Mutations in a nanobody modelled against a 2'-5' RNA ligase family protein

The target is a 2'-5' RNA ligase family protein from Glutamicibacter. Its binding site consists mostly of loops, with several strand residues. All structures and binding effects described here come from computation rather than experiment.

Target sequence: MEYTLGVVIPVPQPHRDALRAWRQEFGGAATEPIAPHITLVSGSYLNTWEKAAAQVRQVASGMKPFTIELGAARTFRPASDVVYLPLLSGADQCWAPHRQLLGDALRHESGFAYHPHLTIAQNVPAQQLDAAQARLAQVQMAFEADQVQLFDTRGGEWNLSEDIALG

Starting nanobody: QVQLQESGGGLVQAGGSLRLSCAASGYGTNFAARGWYRQAPGKEREFVAAINKDGSTRYADSVKGRFTISRDNAKNTVYLQMNSLKPEDTAVYYCAARAIDDDPLSYWGQGTQVTVSS

Backbone model:
Amino acid sequence: MEYTLGVVIPVPQPHRDALRAWRQEFGGAATEPIAPHITLVSGSYLNTWEKAAAQVRQVASGMKPFTIELGAARTFRPASDVVYLPLLSGADQCWAPHRQLLGDALRHESGFAYHPHLTIAQNVPAQQLDAAQARLAQVQMAFEADQVQLFDTRGGEWNLSEDIALG
Amino acid sequence: QVQLQESGGGLVQAGGSLRLSCAASGYGTNFAARGWYRQAPGKEREFVAAINKDGSTRYADSVKGRFTISRDNAKNTVYLQMNSLKPEDTAVYYCAARAIDDDPLSYWGQGTQVTVSS
């Protein structure tokens, strides 16, 4: 399936810069094009871009700002070569809009069941994944999620289209 | 680091054929999908074809029936067989690979020029 859009929760400052530094240190080139975030939908619009964007705005308007707490690094190995930060709180508030965004307007394109998280490193040597997991073994970080971002990915790159406030 | 290297581009007459190759090297080449995009002068980059990890394939409507994507996992290489080429197929062709995790983070090759003369 062609990849056409992404809907994410961005991390605000000051945590954005801290997470970006870790992604730069451990995450390889694949993490550099997009700032640290938690994905709600990564996939395609089913009808038109405009209908998908309207659905995103509608779902965001029904959300309230909420707290996300990120915990110590975990890994999806051996299933996939990924080190990530889990959500200790806020996961249900990601699940609800994830489901609400899907339907006639949007589809989530993944070979895995949806699992809200923040990726630190992927597709790098095992020793680099181990280093990331060890370095971030004591991470505890919290922030308020108060917006979502809609990205246009029709050309294969992530181009920010819209910042959308929650509530 | 992952690197993607395209080869096989060139000049070809309309109605002719070319096969593009994209070799992946470096660590972490277990991708969710491999594919091809193209960009003609003055136009946005557009999707051409993809092959998913499970072997399923997808094609842009403009190339269906003429182009075939395939892979050789032992060589970490994907191919684009382009038949019945038309002048409108003239573009820089980019190999791409989608990272394995939940984000559409992609690795890109440098591109190879395909020019189709009438």

Numbering runs sequentially along each chain, without an antibody scheme. Initially, the binder's CDR3 loop reaches target residues including Tyr3, Val82, Gln122 and Trp158, CDR1 lies along target Asn123 to Ala126, and the framework meets target Glu2 and Gly155 to Glu157. Each round mutates the best design so far, called the reference, and is compared with it.

1. R58I with P104I gives weaker predicted binding, so the starting design remains the reference. There, binder Arg58 rests against target Met1, while binder Pro104 contacts target Trp158 and hydrogen-bonds to it through the backbone. The variant cannot be placed reliably, and either mutation could be responsible.

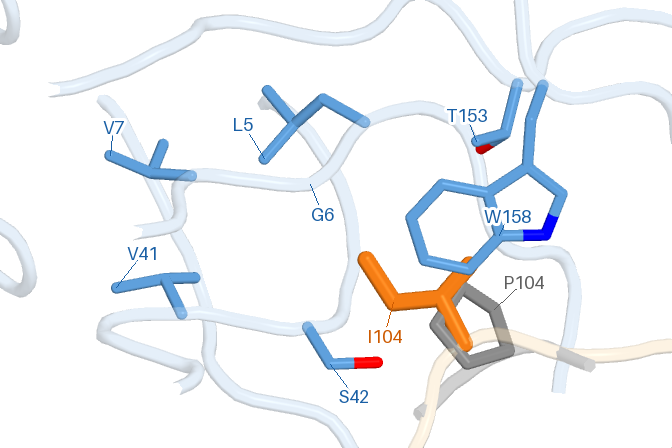
P104I, with the old side chain gray, the new one orange and target residues, including Val41, Ser42 and Trp158, blue. Throughout, dashed lines are the polar contacts of just the one model drawn; the discussion ignores those that don't recur across predictions.

2. I100R and L105I make predicted binding stronger, and both are carried forward. Binder Ile100 lies against target Ser80 and Val82; arginine keeps the Val82 contact, reaches target Phe76 and hydrogen-bonds to Ser80. Its long stem and polar tip plausibly suit this mixed surface. Binder Ile105 touches target Ala30 and Thr31, as leucine does. Binder Asp101 also trades hydrogen bonds to target His117 and Thr119 for one to Ser110, so the gain has no isolated cause.

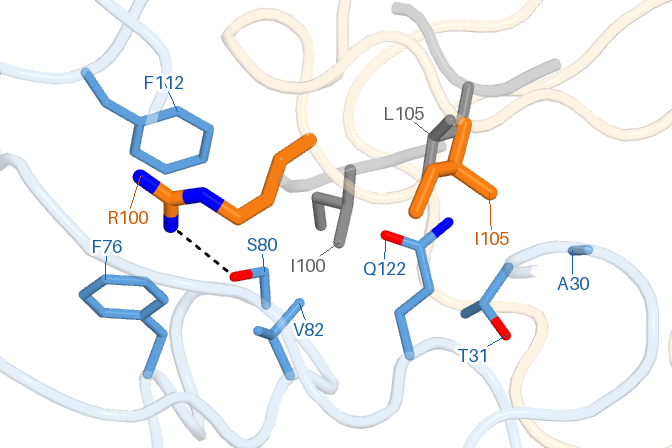
I100R and L105I with target Ala30, Thr31, Phe76, Ser80 and Val82.

3. With F31Y and D103Y, predicted binding is much weaker, and the pair is dropped. In the reference, binder Phe31 contacts target Asn123, and binder Asp103 hydrogen-bonds to target Thr119. A ring at 103 may crowd this polar region, although the variant yields no dependable structure to confirm it.

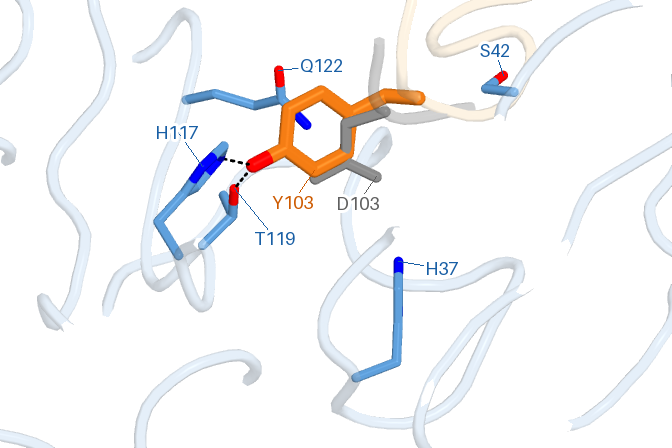
D103Y with target His37, His117, Thr119 and Gln122.

4. Y27M plus P104L leads to much weaker predicted binding, leaving the reference unchanged. Binder Tyr27 ordinarily sits against target Pro125, and binder Pro104 against target Ile34 and Trp158; the new contacts are uncertain. Together with round 1, this suggests that proline's rigid ring helps shape CDR3, though neither round changes it alone.

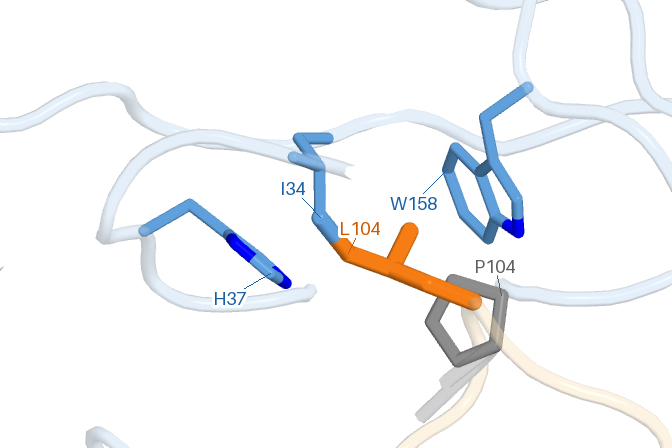
P104L beside target Ile34, His37 and Trp158.

5. For G28Y and A99K, predicted binding is much weaker, and neither is kept. In the reference, the backbone of binder Gly28 hydrogen-bonds to target Asn123, and binder Ala99 touches target Gln122. The variant's placement is unresolved, but tyrosine might obstruct that close backbone approach, or lysine might bury an unpaired charge.

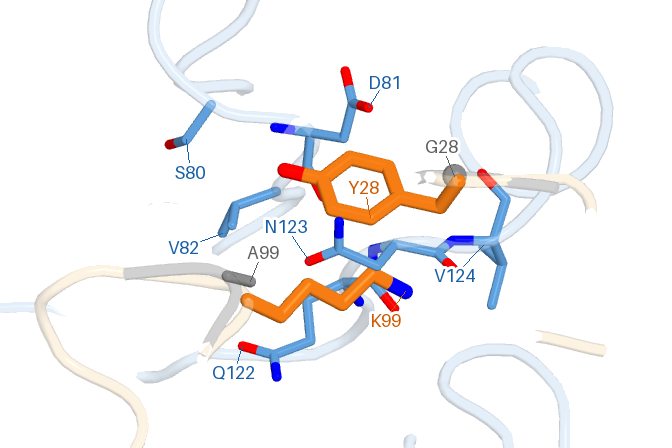
A99K and G28Y overlaid on the reference pose, near target Asp81, Gln122 and Asn123.

6. Y27F and A99F yield stronger predicted binding and enter the reference. Where alanine touches only target Gln122, binder Phe99 also covers target Asp81 and Asn123. Binder Phe27 keeps tyrosine's contact with target Pro125 and adds Val124. Broader packing by the rings probably outweighs losses elsewhere, including the contact between binder Arg100 and target Phe76.

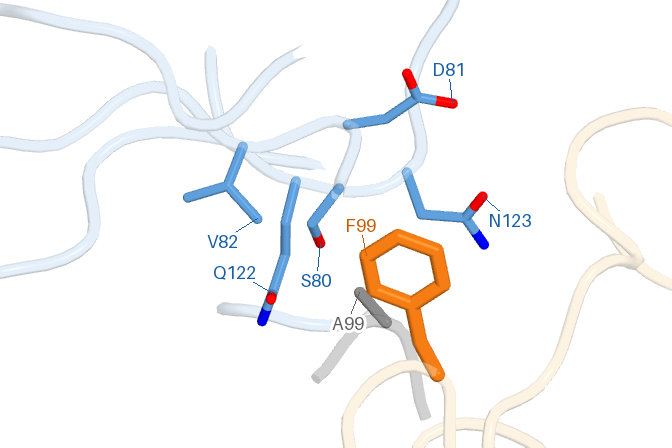
A99F with target Asp81, Gln122 and Asn123.

7. After D102L and Y107F, predicted binding is much weaker, so the reference stands. In it, the backbone of binder Asp102 hydrogen-bonds to target Ser42, and binder Tyr107 hydrogen-bonds to target Asn123. No trustworthy pose emerges for the variant. Losing the tyrosine hydroxyl or putting leucine in polar surroundings could each be costly.

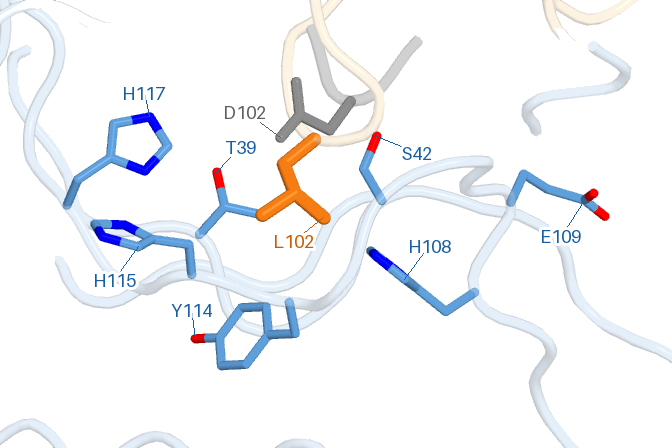
D102L among target Thr39, Ser42, His108 and Tyr114.

8. F99A and R100I, which restore two starting residues, make predicted binding much weaker and are discarded. They remove the ring covering target Asp81, Gln122 and Asn123, and the arginine that hydrogen-bonds to target Ser80. The resulting contacts are unknown, but the outcome supports a contribution from at least one of these side chains.

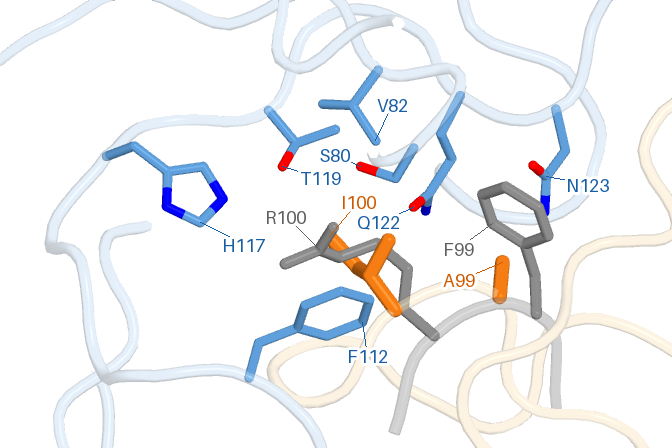
R100I and F99A with target Ser80, Val82, Gln122 and Asn123.

9. Combining Y59W with D103S gives stronger predicted binding and a new reference. Neither aromatic residue at binder position 59 contacts the target consistently. Binder Asp103 hydrogen-bonds to target Gln122, whereas serine only grazes target Tyr3, Ser42 and Gln122, and binder Arg58 loses contact with target Met1. These contacts do not explain the gain.

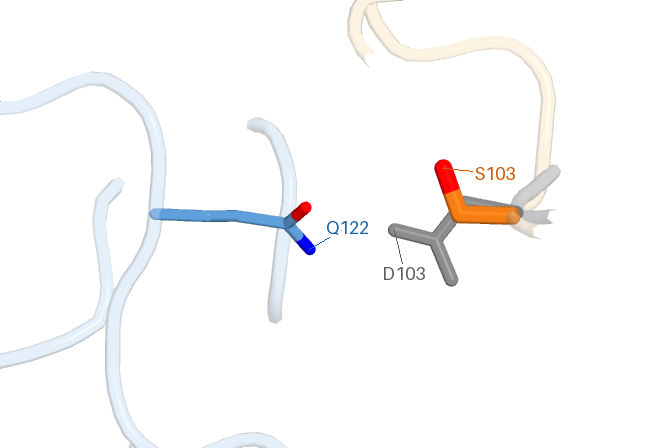
D103S beside target Gln122.

10. With F27Y and D102E, predicted binding is stronger, and both are adopted. Either ring at binder position 27 lies against target Val124 and Pro125. Both acids at 102 make only glancing contacts, which for glutamate include target Thr39, Tyr114 and His117. Meanwhile, binder Arg100 exchanges its hydrogen bond to target Ser80 for bonds to His117 and Thr119, and binder Asp101 bonds to target Tyr3 through its side chain instead of its backbone. The benefit may therefore come from CDR3 resettling.

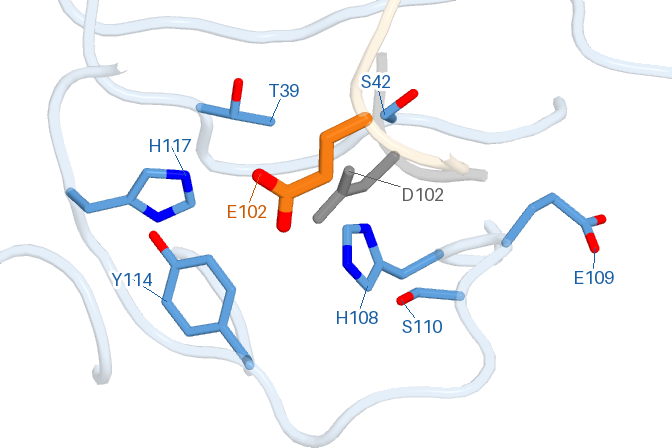
D102E with target Thr39, Ser42, His108, Tyr114 and His117.

11. R58S and E102Q leave predicted binding about the same and are not retained. Binder Ser58 gives up arginine's salt bridge to target Glu109 but hydrogen-bonds to the backbone of target Met1. Binder Gln102 engages more closely than glutamate, bonding to target Tyr3 and Ser42, while binder Asp101 loses its bonds to those residues. The gains and losses appear to cancel.

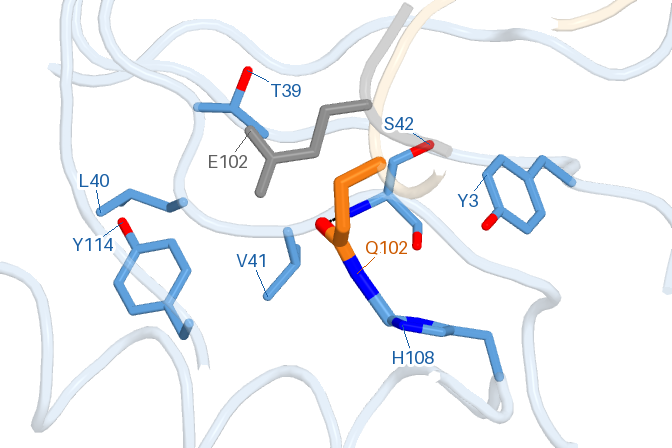
E102Q with target Tyr3, Ser42 and His108.

12. R98L together with D101R produces much weaker predicted binding, and the reference is kept. There, binder Arg98 leans on target Tyr3, while binder Asp101 hydrogen-bonds to target Tyr3, Ser42 and Gly111 and contacts Glu109 and Ser110. The variant has no reliable placement. A longer, oppositely charged residue at 101 would probably disrupt this network.

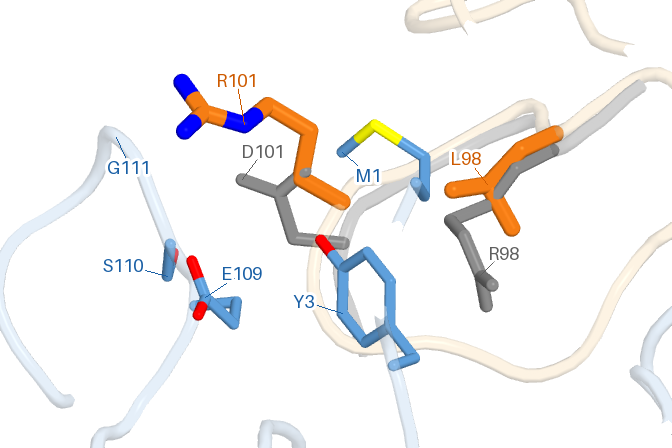
D101R and R98L overlaid on the reference pose, near target Tyr3, Glu109, Ser110 and Gly111.

13. For F99L with S106L, predicted binding is much weaker, so both are set aside. In the reference, binder Phe99 spans target Asp81, Gln122 and Asn123, and binder Ser106 touches target Ala30. Leucine may lack the flat face useful at 99 or be too bulky at 106, but the variant's model is too uncertain to tell.

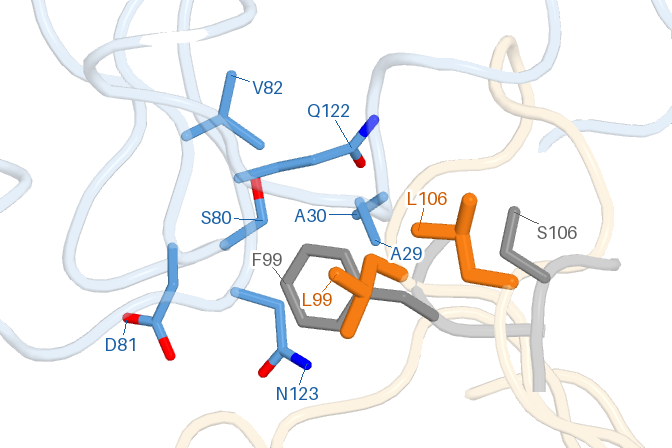
F99L and S106L with target Ala30, Asp81, Gln122 and Asn123.

14. N52Y and R58M result in much weaker predicted binding and are dropped. Binder Asn52 has no consistent target contact, and tyrosine merely brushes target Met1 and Glu2. Binder Met58 contacts both but lacks the salt bridge to target Glu109, and binder Asp101 loses contacts with target Ser42 and Glu109. Similar losses are tolerated in round 11, perhaps because new hydrogen bonds compensate, so they do not fully explain this decline.

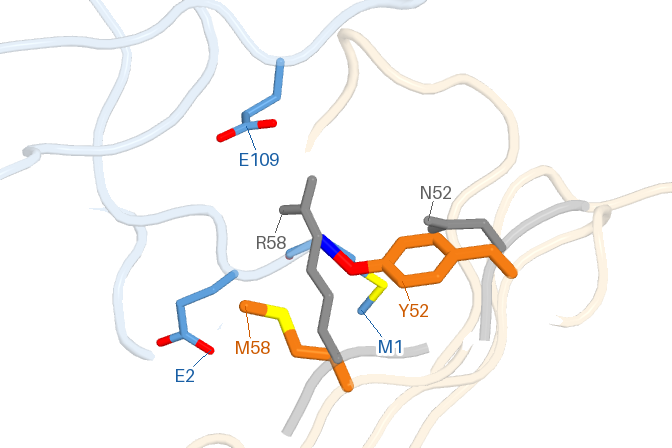
R58M and N52Y with target Met1, Glu2 and Glu109.

15. R98L paired with F99N makes predicted binding much weaker, and the reference stays. The mutations replace the arginine against target Tyr3 and the ring over target Asp81, Gln122 and Asn123. Lost packing is a plausible cause, consistent with rounds 8, 12 and 13, although the new contacts cannot be established.

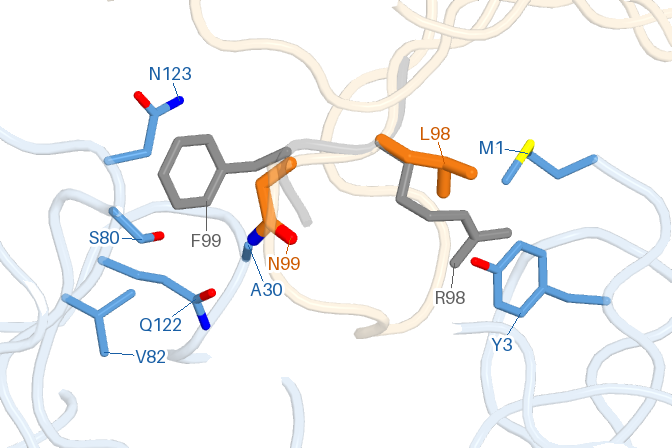
F99N and R98L overlaid on the reference pose, near target Tyr3, Gln122 and Asn123.

The best design overall comes from round 10. It carries Y59W, A99F, I100R, D102E, D103S and L105I, with position 27 back at tyrosine. Its interface is modelled with confidence, and its predicted binding is much stronger than that of the starting nanobody.

Final sequence: QVQLQESGGGLVQAGGSLRLSCAASGYGTNFAARGWYRQAPGKEREFVAAINKDGSTRWADSVKGRFTISRDNAKNTVYLQMNSLKPEDTAVYYCAARFRDESPISYWGQGTQVTVSS

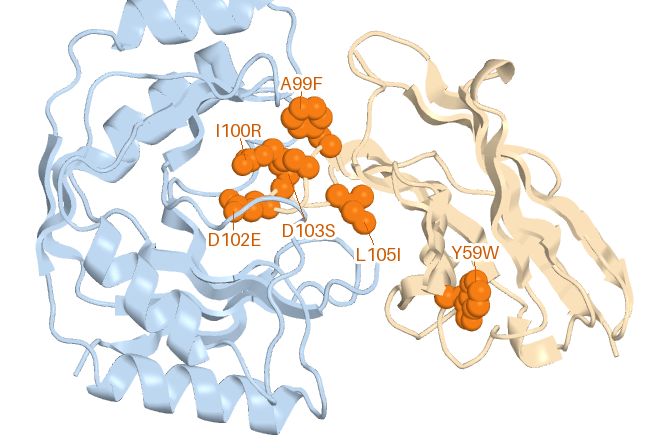
The final complex, with the target pale blue, the binder pale orange and side chains that differ from the start as orange spheres.

The predictions favor an interface carried by the binder's CDR3, although paired mutations leave individual preferences inferred. They favor arginine at 98 against target Tyr3, an aromatic ring at 99 over target Asp81, Gln122 and Asn123, arginine at 100 reaching target His117 and Thr119, and aspartate at 101 bonding to target Tyr3 and Gly111. Further along, they favor a polar residue such as glutamate at 102, a small one at 103 (serine bonds to target Gln122 in the final model), proline at 104 against target Ile34 and Trp158, and tyrosine at 107 bonding to target Asn123.

Outside CDR3, the favored binder keeps a ring at 27 on target Val124 and Pro125, glycine at 28 beside target Asn123, a polar residue at 58 near target Met1, and framework contacts with target Gly155 to Glu157. The predictions argue against bulky residues at binder positions 28, 52, 103 and 106, nonpolar replacements at 58, 98 and 102, charge reversal at 101, and giving up Phe99 or Pro104.